# Designing a minibinder against a DUF6616 family protein

The target was a DUF6616 family protein from Alphaproteobacteria, possibly a single domain of it. The site was a mostly helical surface, with nonpolar side chains and small alanines and glycines bordered by acidic and polar residues. All structures and outcomes described here were computed predictions, not experimental results.

Target sequence: MSLAFIELYNPKPSWSALSRSAQEEFMKAVTGHVEGAVAAGVEILAFGTNEASTSRRSPYEYFCVYRLPHADLAREFENLIQASGWYDYFEQTNLCGKSVGVAEHFHSHISR

Starting binder, 81 residues: MRREFEAALRSARRILRRVPPEDRRRVIDYLESFARAYERILEDANAEDDSDDDALPLRAAAEARARIFSEVLDVLERELD

Predicted complex (target, then binder):
Amino acid sequence: MSLAFIELYNPKPSWSALSRSAQEEFMKAVTGHVEGAVAAGVEILAFGTNEASTSRRSPYEYFCVYRLPHADLAREFENLIQASGWYDYFEQTNLCGKSVGVAEHFHSHISR
Amino acid sequence: MRREFEAALRSARRILRRVPPEDRRRVIDYLESFARAYERILEDANAEDDSDDDALPLRAAAEARARIFSEVLDVLERELD
């Protein structure tokens, strides 16, 4: 029923090329977008910076982890991120999938 | 750009349907923040006014996005009323 949606990203040179004022306005807009998503039922699970000392570390510096109530909303959330221009300024990879419990998750790893 | 406008509008409408009615104005105001962000990006780009060909695609993209957000906001504000 609910989905996890995970964003992993780094700033591109195009982000660094924006003025401080433009960066501030853009992040204010991104903040508002996220608050709108929360009003629509998205749950923020964790935002953060990838620890430098993490074992087997992902090459991305930042992460956002959400829980989405429906697959429909996941699609619309992705469409608005695309339309915002986020990917012009950030290199990102996403994970999205059904959130399952511990037993179901690890049972699925048993062959056949 | 018309496909991008229609896709953004469709997604914004679908998200707003899930937002409680009392919060919808606030959510629309957040979309306005994106329009303002792209206006600032364009102001900065126009002030630099150099011949760097690498900057032209980003300026064009910012212009298209500013137009898309402005048009989406115009429609959504009329529908909210």
């Amino acid at each position: 029923m609910s989905l996890a949606f995970i964003e992993l990203y780094n700033p591109k040179p195009s982000w660094s090329a924006l003025s401080r004022s433009a960066q501030e306005e853009f992040m204010k807009a991104v903040t508002g977008h996220v608050e709108g998503a929360v009003a629509a039922g998205v749950e923020i699970l964790a935002f953060g910076t990838n620890e430098a000392s993490t074992s087997r570390r992902s090459p991305y510096e930042y992460f956002c982890v959400y829980r989405l109530p429906h697959a429909d909303l996941a699609r619309e959330f992705e469409n608005l991120i695309q339309a915002s221009g986020w990917y012009d300024y950030f290199e990102q990879t996403n994970l999205c999938g059904k959130s399952v419990g511990v037993a179901e998750h690890f049972h699925s790893h048993i062959s056949r | 750009m018309r496909r991008e406008f229609e896709a953004a509008l469709r997604s914004a409408r679908r998200i707003l349907r899930r937002v409680p009615p009392e919060d919808r104005r606030r959510v629309i105001d957040y979309l306005e923040s994106f329009a303002r962000a792209y206006e600032r990006i364009l102001e900065d780009a126009n002030a630099e006014d150099d011949s760097d060909d690498d900057a032209l695609p980003l300026r064009a993209a910012a212009e298209a996005r500013a137009r898309i957000f402005s048009e989406v906001l115009d429609v959504l504000e009329r529908e909210l009323d």

The binder's first helix lay against target Glu76 and Leu80, its second ran from target Gly36 past Phe26 to Ser19, and its third reached target Ser84 and Asp88. Each step made substitutions in the best binder so far, called the parent sequence.

## Step 1: Positions 8, 30 and 74

Changing alanine 8 to glycine, tyrosine 30 to asparagine and aspartate 74 to alanine gave higher predicted affinity than the starting design. Tyr30 had rested against target Gly32 and Glu35, hydrogen bonding to the latter. The shorter Asn30 bonded instead to the backbone of Gly32, which has no side chain to shield it. Position 8 only grazed the target and position 74 made no lasting contact. No substitution could be credited alone, and all three entered the parent sequence.

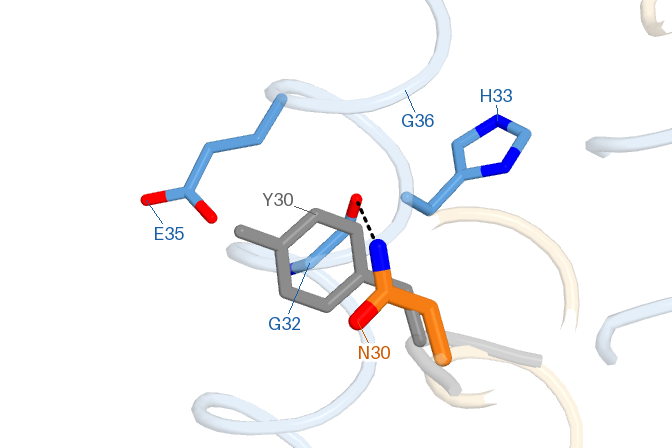
Tyrosine 30 to asparagine beside target Gly32, His33, Glu35 and Gly36, with the old side chain gray, the new one orange and target residues blue. The close-ups each come from a single predicted structure, whose polar contacts are dashed; a bond that most other predictions lack is treated as absent in the text.

## Step 2: Positions 33, 40 and 65

The variant with serine 33 to alanine, arginine 40 to lysine and arginine 65 to tyrosine was predicted to bind more weakly than the parent sequence. Ala33 still touched target Ala29, but Lys40 lost the hydrogen bond to target Ser21. Tyr65 gave up backbone bonds to target Gln82 and Ala83, and replaced a salt bridge to Asp88 with a hydrogen bond. Losing either arginine could have been responsible.

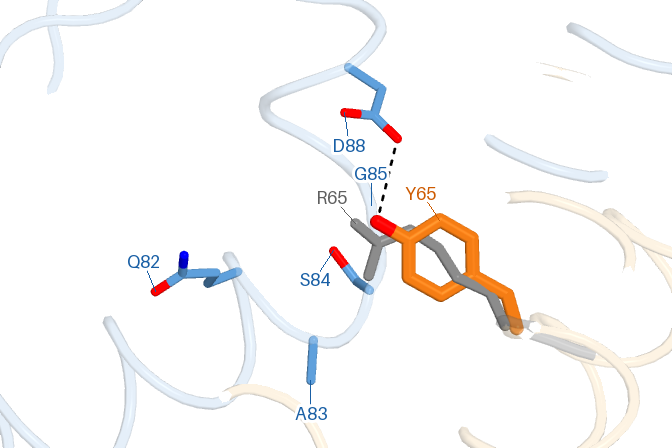
Arginine 65 to tyrosine near target Gln82, Ala83, Gly85 and Asp88.

## Step 3: Position 40

What arginine 40 to glutamate produced was weaker predicted binding. Glu40, on the second helix, kept the hydrogen bond to target Ser21 and the contact with Ala22, so that bond was evidently not enough. It also lay against target Glu25, where a second negative charge probably suited less well than arginine's positive one.

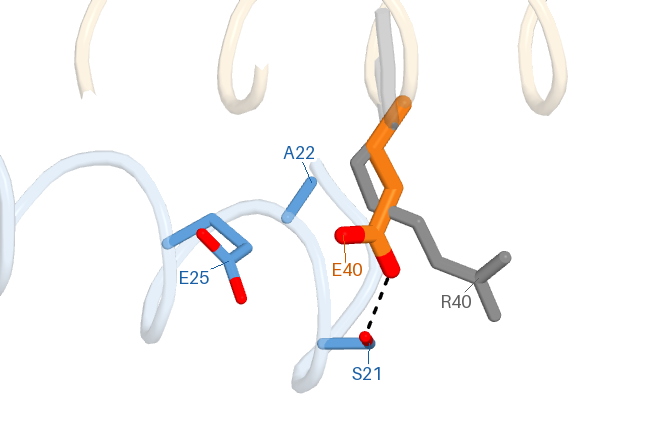
Arginine 40 to glutamate beside target Ser21, Ala22 and Glu25.

## Step 4: Positions 19 and 61

With valine 19 to serine and alanine 61 to lysine, predicted affinity was similar to that of the parent sequence, which was retained. Ser19, in a binder loop, lost valine's nonpolar contacts with target Ala39 and Ala40, and nearby binder Arg18 shifted its contacts. Lys61 reached target Asp88 to form a salt bridge. A loss and a gain may have cancelled.

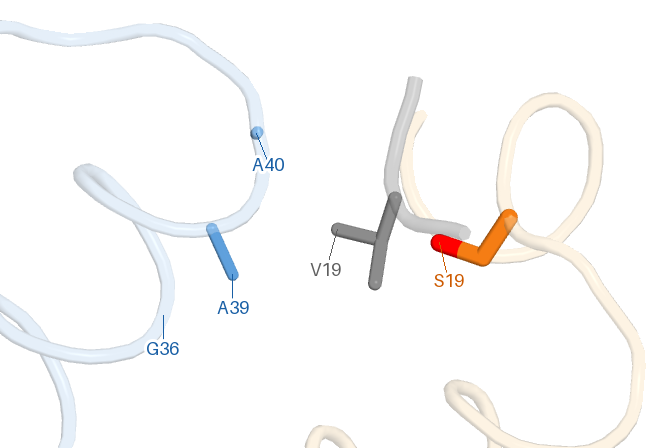
Valine 19 to serine near target Gly36, Ala39 and Ala40.

## Step 5: Position 40

The arginine 40 to alanine variant was expected to bind less tightly than the parent sequence. Ala40 touched target Ala22 and Glu25 but could not hydrogen bond to Ser21. Because alanine carries no charge, repulsion could not explain every loss at this position; arginine itself seemed to contribute.

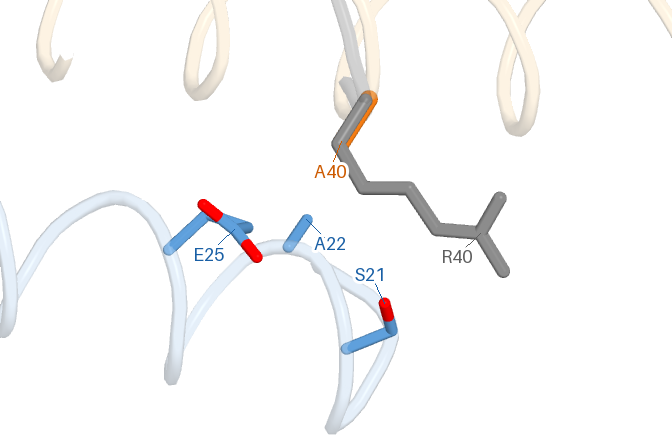
Arginine 40 to alanine beside target Ser21, Ala22 and Glu25.

## Step 6: Positions 8, 23 and 65

Glycine 8 to tryptophan, aspartate 23 to methionine and arginine 65 to serine together produced weaker predicted binding. Trp8 settled against target Leu80 and Ala83, and Met23 against target Ala39. However, Ser65 kept none of arginine's contacts, and binder Ile15 left target Leu80. The added nonpolar contact apparently did not repay these losses.

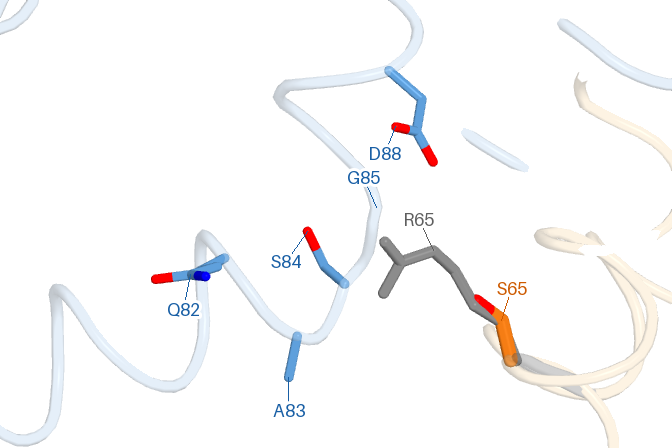
Arginine 65 to serine near target Gln82, Ala83, Gly85 and Asp88.

## Step 7: Position 69

Changing phenylalanine 69 to alanine lowered predicted affinity. The ring had extended from the third helix onto target Ser84, a distance that a methyl group could not span. Binder Arg18 also lost contact with target His70, so the ring may have helped seat the binder more broadly.

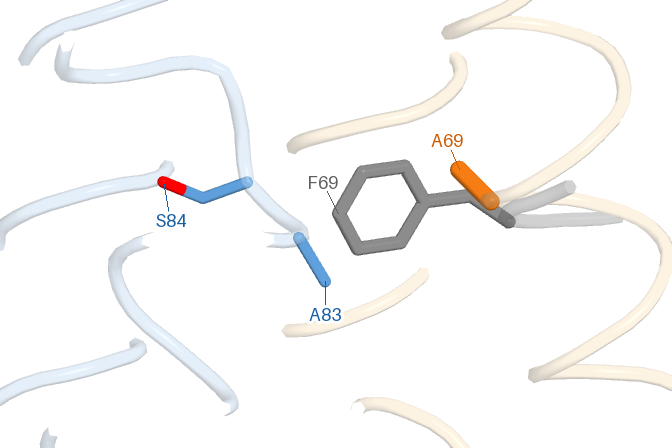
Phenylalanine 69 to alanine near target Ala83 and Ser84.

## Step 8: Positions 40 and 61

The variant combining arginine 40 to alanine with alanine 61 to lysine was predicted to bind about as well as the parent sequence, and was not adopted. The bond to target Ser21 disappeared again, while Lys61 paired with target Asp88. Since Ala40 alone had done worse, the lysine appeared to compensate.

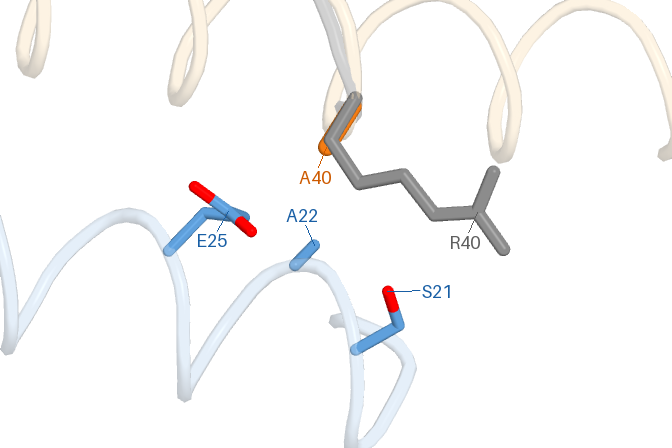
Arginine 40 to alanine with target Ser21, Ala22 and Glu25.

## Step 9: Positions 37, 44 and 65

Alanine 37 to tyrosine, aspartate 44 to arginine and arginine 65 to phenylalanine produced far weaker predicted binding. The complex could not be modelled reliably, so the new contacts were unknown. Ala37 had fitted against target Glu25 and Phe26, where a tyrosine might not have room. The other substitutions removed the groups that had bonded to target Ser19 and Asp88.

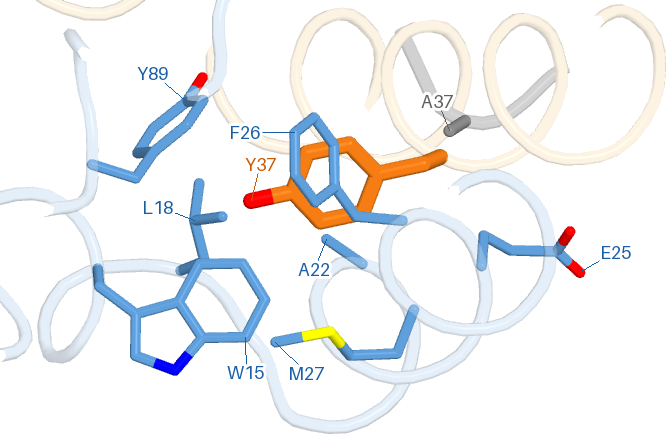
Alanine 37 to tyrosine, overlaid on the parent's pose, among target Leu18, Ala22, Glu25 and Phe26.

## Step 10: Position 34

With phenylalanine 34 to isoleucine, predicted affinity fell sharply. Phe34, on the second helix, had nestled among target Phe26, Ala29, Val30, His33 and Ser84, whereas Ile34 reached only Ala29. Both residues are hydrophobic, so this pocket probably needed the reach and flat shape of the ring.

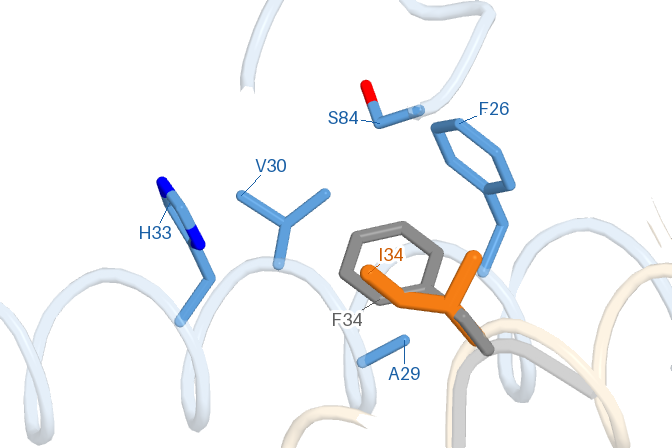
Phenylalanine 34 to isoleucine among target Phe26, Ala29, Val30, His33 and Ser84.

## Step 11: Position 30

The asparagine 30 to phenylalanine variant was predicted to bind far more weakly than the parent sequence. Phe30 lay against target Gly32 and Glu35, as the original tyrosine had, but could form neither tyrosine's hydrogen bond nor asparagine's. This suggested that the position needed a polar group.

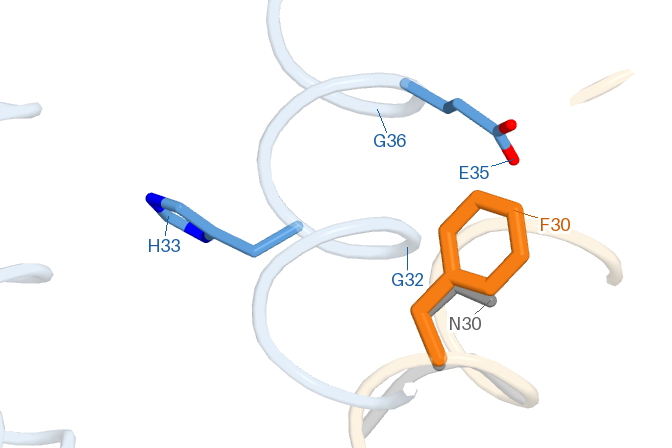
Asparagine 30 to phenylalanine beside target Gly32, His33, Glu35 and Gly36.

## Step 12: Positions 59 and 61

What arginine 59 to glutamine and alanine 61 to lysine produced was tighter predicted binding. Alanine had hardly reached target Asp88, whereas Lys61 formed a salt bridge with it, although binder Arg65 lost a backbone bond to target Ala83. Position 59 stayed off the interface. The lysine was the likelier contributor, consistent with step 8, but an indirect role for Gln59 remained possible. Both joined the parent sequence.

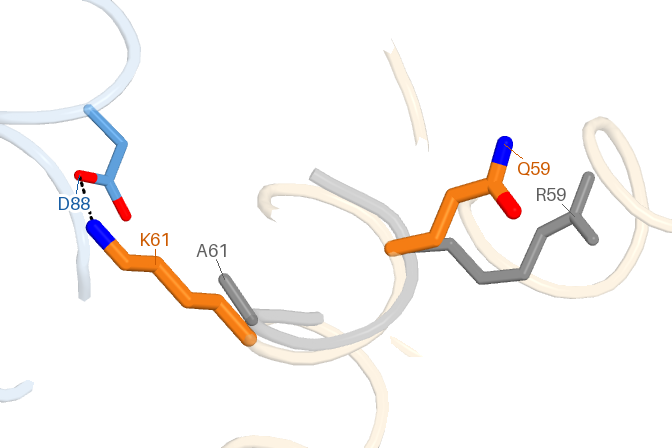
Alanine 61 to lysine and arginine 59 to glutamine, with target Asp88.

## Step 13: Positions 4, 12 and 38

Changing glutamate 4 to glutamine, alanine 12 to leucine and tyrosine 38 to glutamate gave much lower predicted affinity. No dependable arrangement of the complex emerged. Positions 4 and 12 had only brushed the target, while Tyr38 had covered target Phe26 and bonded to the Ser84 backbone. A charge at that partly nonpolar spot was a plausible cause, though not an isolated one.

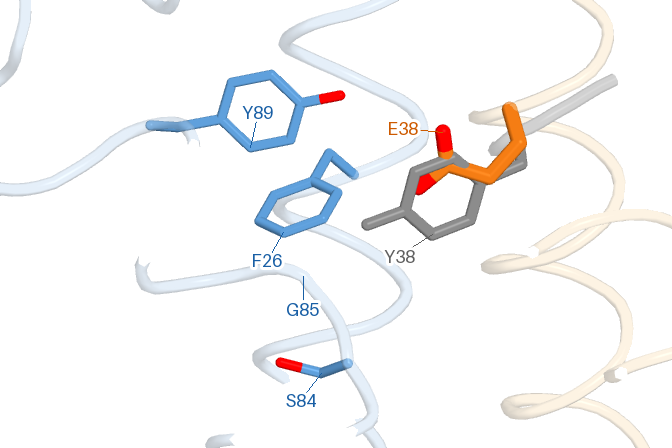
Tyrosine 38 to glutamate near target Phe26, Ser84, Gly85 and Tyr89.

## Step 14: Position 12

The alanine 12 to serine variant was expected to bind more tightly than the parent sequence, and replaced it. Both side chains only skimmed target Leu80 from the first helix, so the contacts did not explain the gain.

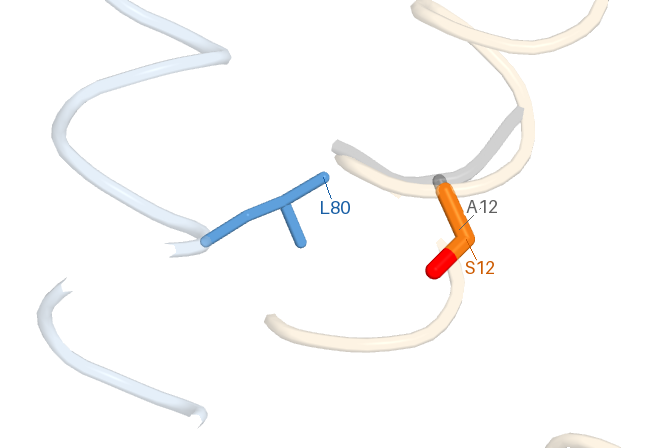
Alanine 12 to serine near target Leu80.

## Step 15: Positions 5, 40 and 63

Phenylalanine 5 to valine, arginine 40 to alanine and glutamate 63 to leucine produced far weaker predicted binding. Ala40 again lacked the bond to target Ser21, but the drop exceeded that seen with Ala40 alone. Positions 5 and 63 made no lasting contact with the target, so they may have acted through the binder's own fold.

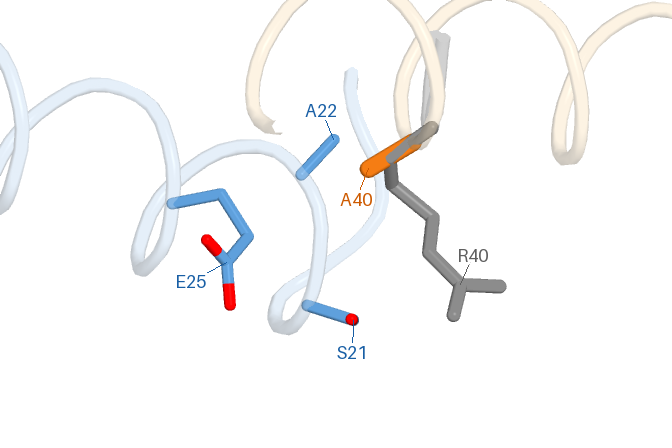
Arginine 40 to alanine near target Ser21, Ala22 and Glu25.

## Step 16: Positions 16 and 17

With leucine 16 to phenylalanine and arginine 17 to aspartate, predicted affinity was much lower. Neither position engaged the target before or after, leaving the result unexplained by contacts. A bulkier ring or a reversed charge might have disturbed the first helix.

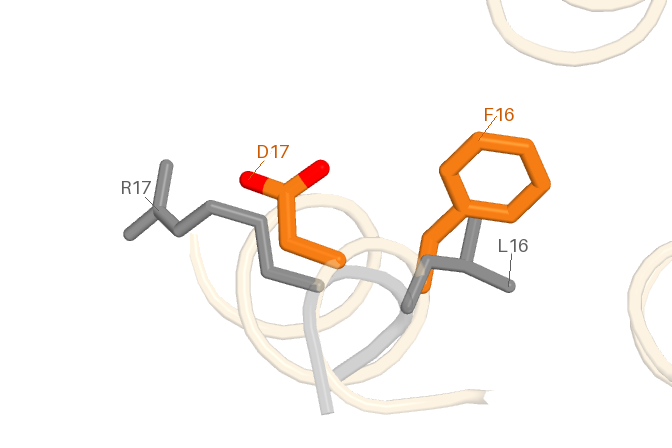
Leucine 16 to phenylalanine and arginine 17 to aspartate, with no target residue close enough to draw.

## Step 17: Position 27

The valine 27 to isoleucine variant was predicted to bind more weakly than the parent sequence. Both residues sat against target Gly36, but binder Arg18 lost contact with target Leu73. A glycine lets helices approach closely, and one extra carbon may have upset that fit.

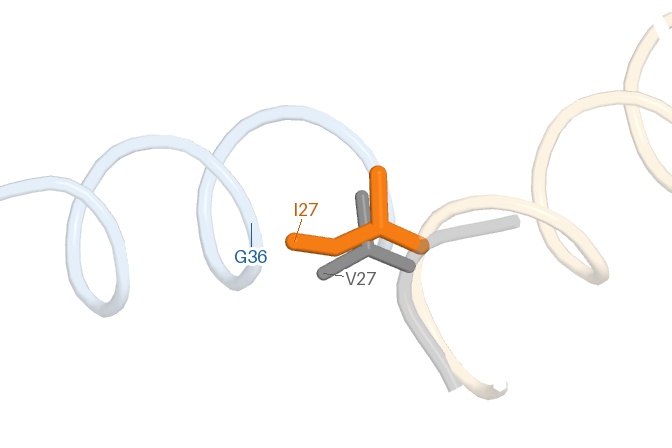
Valine 27 to isoleucine against target Gly36.

## Step 18: Positions 15, 40 and 51

Isoleucine 15 to leucine, arginine 40 to alanine and serine 51 to threonine produced far weaker predicted binding. Leu15 stayed on target Leu80 but swapped contact with target Glu76 for target Ala40. Binder Ala40 touched only target Glu25, and Thr51, in a loop, stayed clear. The altered shape at position 15 may have compounded the loss of arginine.

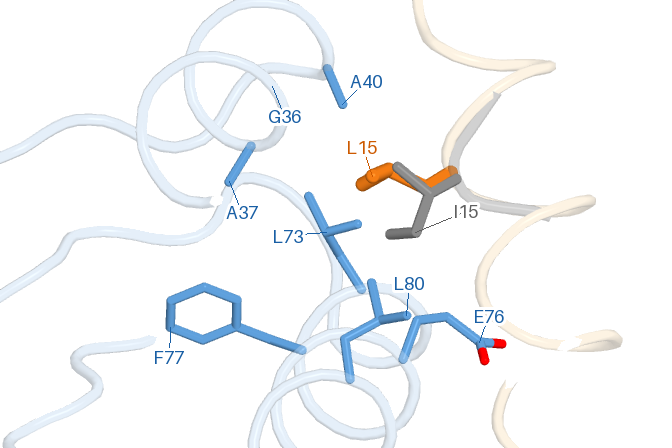
Isoleucine 15 to leucine among target Ala40, Leu73, Glu76, Phe77 and Leu80.

## Step 19: Positions 17 and 40

Changing arginine 17 to aspartate and arginine 40 to alanine lowered predicted affinity. Asp17 stayed off the target, and Ala40 again lost the bond to target Ser21. The decline resembled that of Ala40 alone, hinting that Phe16, rather than Asp17, had driven the larger drop in step 16.

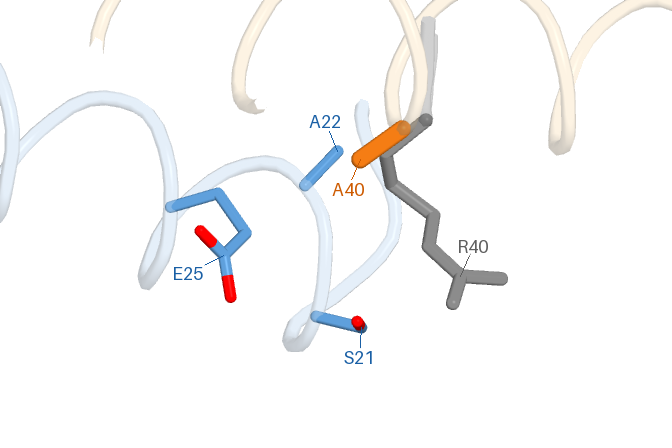
Arginine 40 to alanine next to target Ser21, Ala22 and Glu25.

## The resulting design

The best design came from step 14 and carried Gly8, Ser12, Asn30, Gln59, Lys61 and Ala74. It was predicted to bind far more tightly than the starting design, with a confidently modelled interface.

Final sequence: MRREFEAGLRSSRRILRRVPPEDRRRVIDNLESFARAYERILEDANAEDDSDDDALPLQAKAEARARIFSEVLAVLERELD

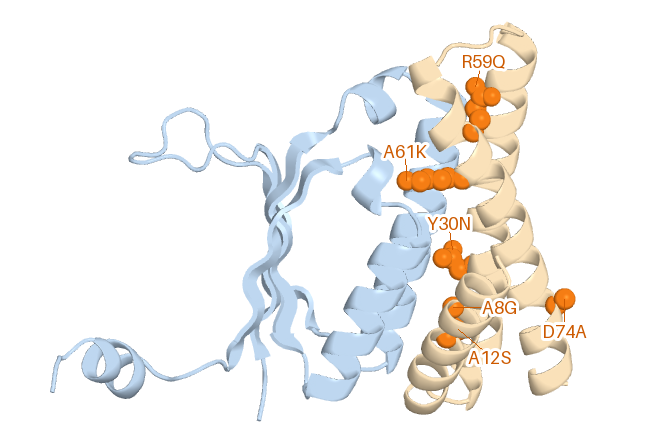
The final complex, with the target pale blue, the binder pale orange and side chains that differ from the start as orange spheres.

## What the target wants from a binder

The predictions favored large aromatic side chains at the center: binder Phe34 in the pocket by target Val30 and His33, Phe69 against target Ser84 and, less certainly, Tyr38 over target Phe26. Along the target's glycines they favored compact residues, with Val27 at Gly36 and polar Asn30 at Gly32. In the final model, Asn30 bonded to the backbone of nearby target Ala29.

At the edges, the predictions favored positive charge: binder Arg40 by target Ser21 and Glu25, and Lys61 and Arg65 at target Asp88. Binder Ser11, Arg14 and Ile15 held the region around target Glu76, though none was tested alone. Serine was preferred to alanine at position 12.

The predictions argued against shrinking the central rings, replacing Arg40, enlarging Val27 or placing a nonpolar ring at position 30. Bulk at position 37 was also suspect, and even positions away from the target could not be assumed free to change.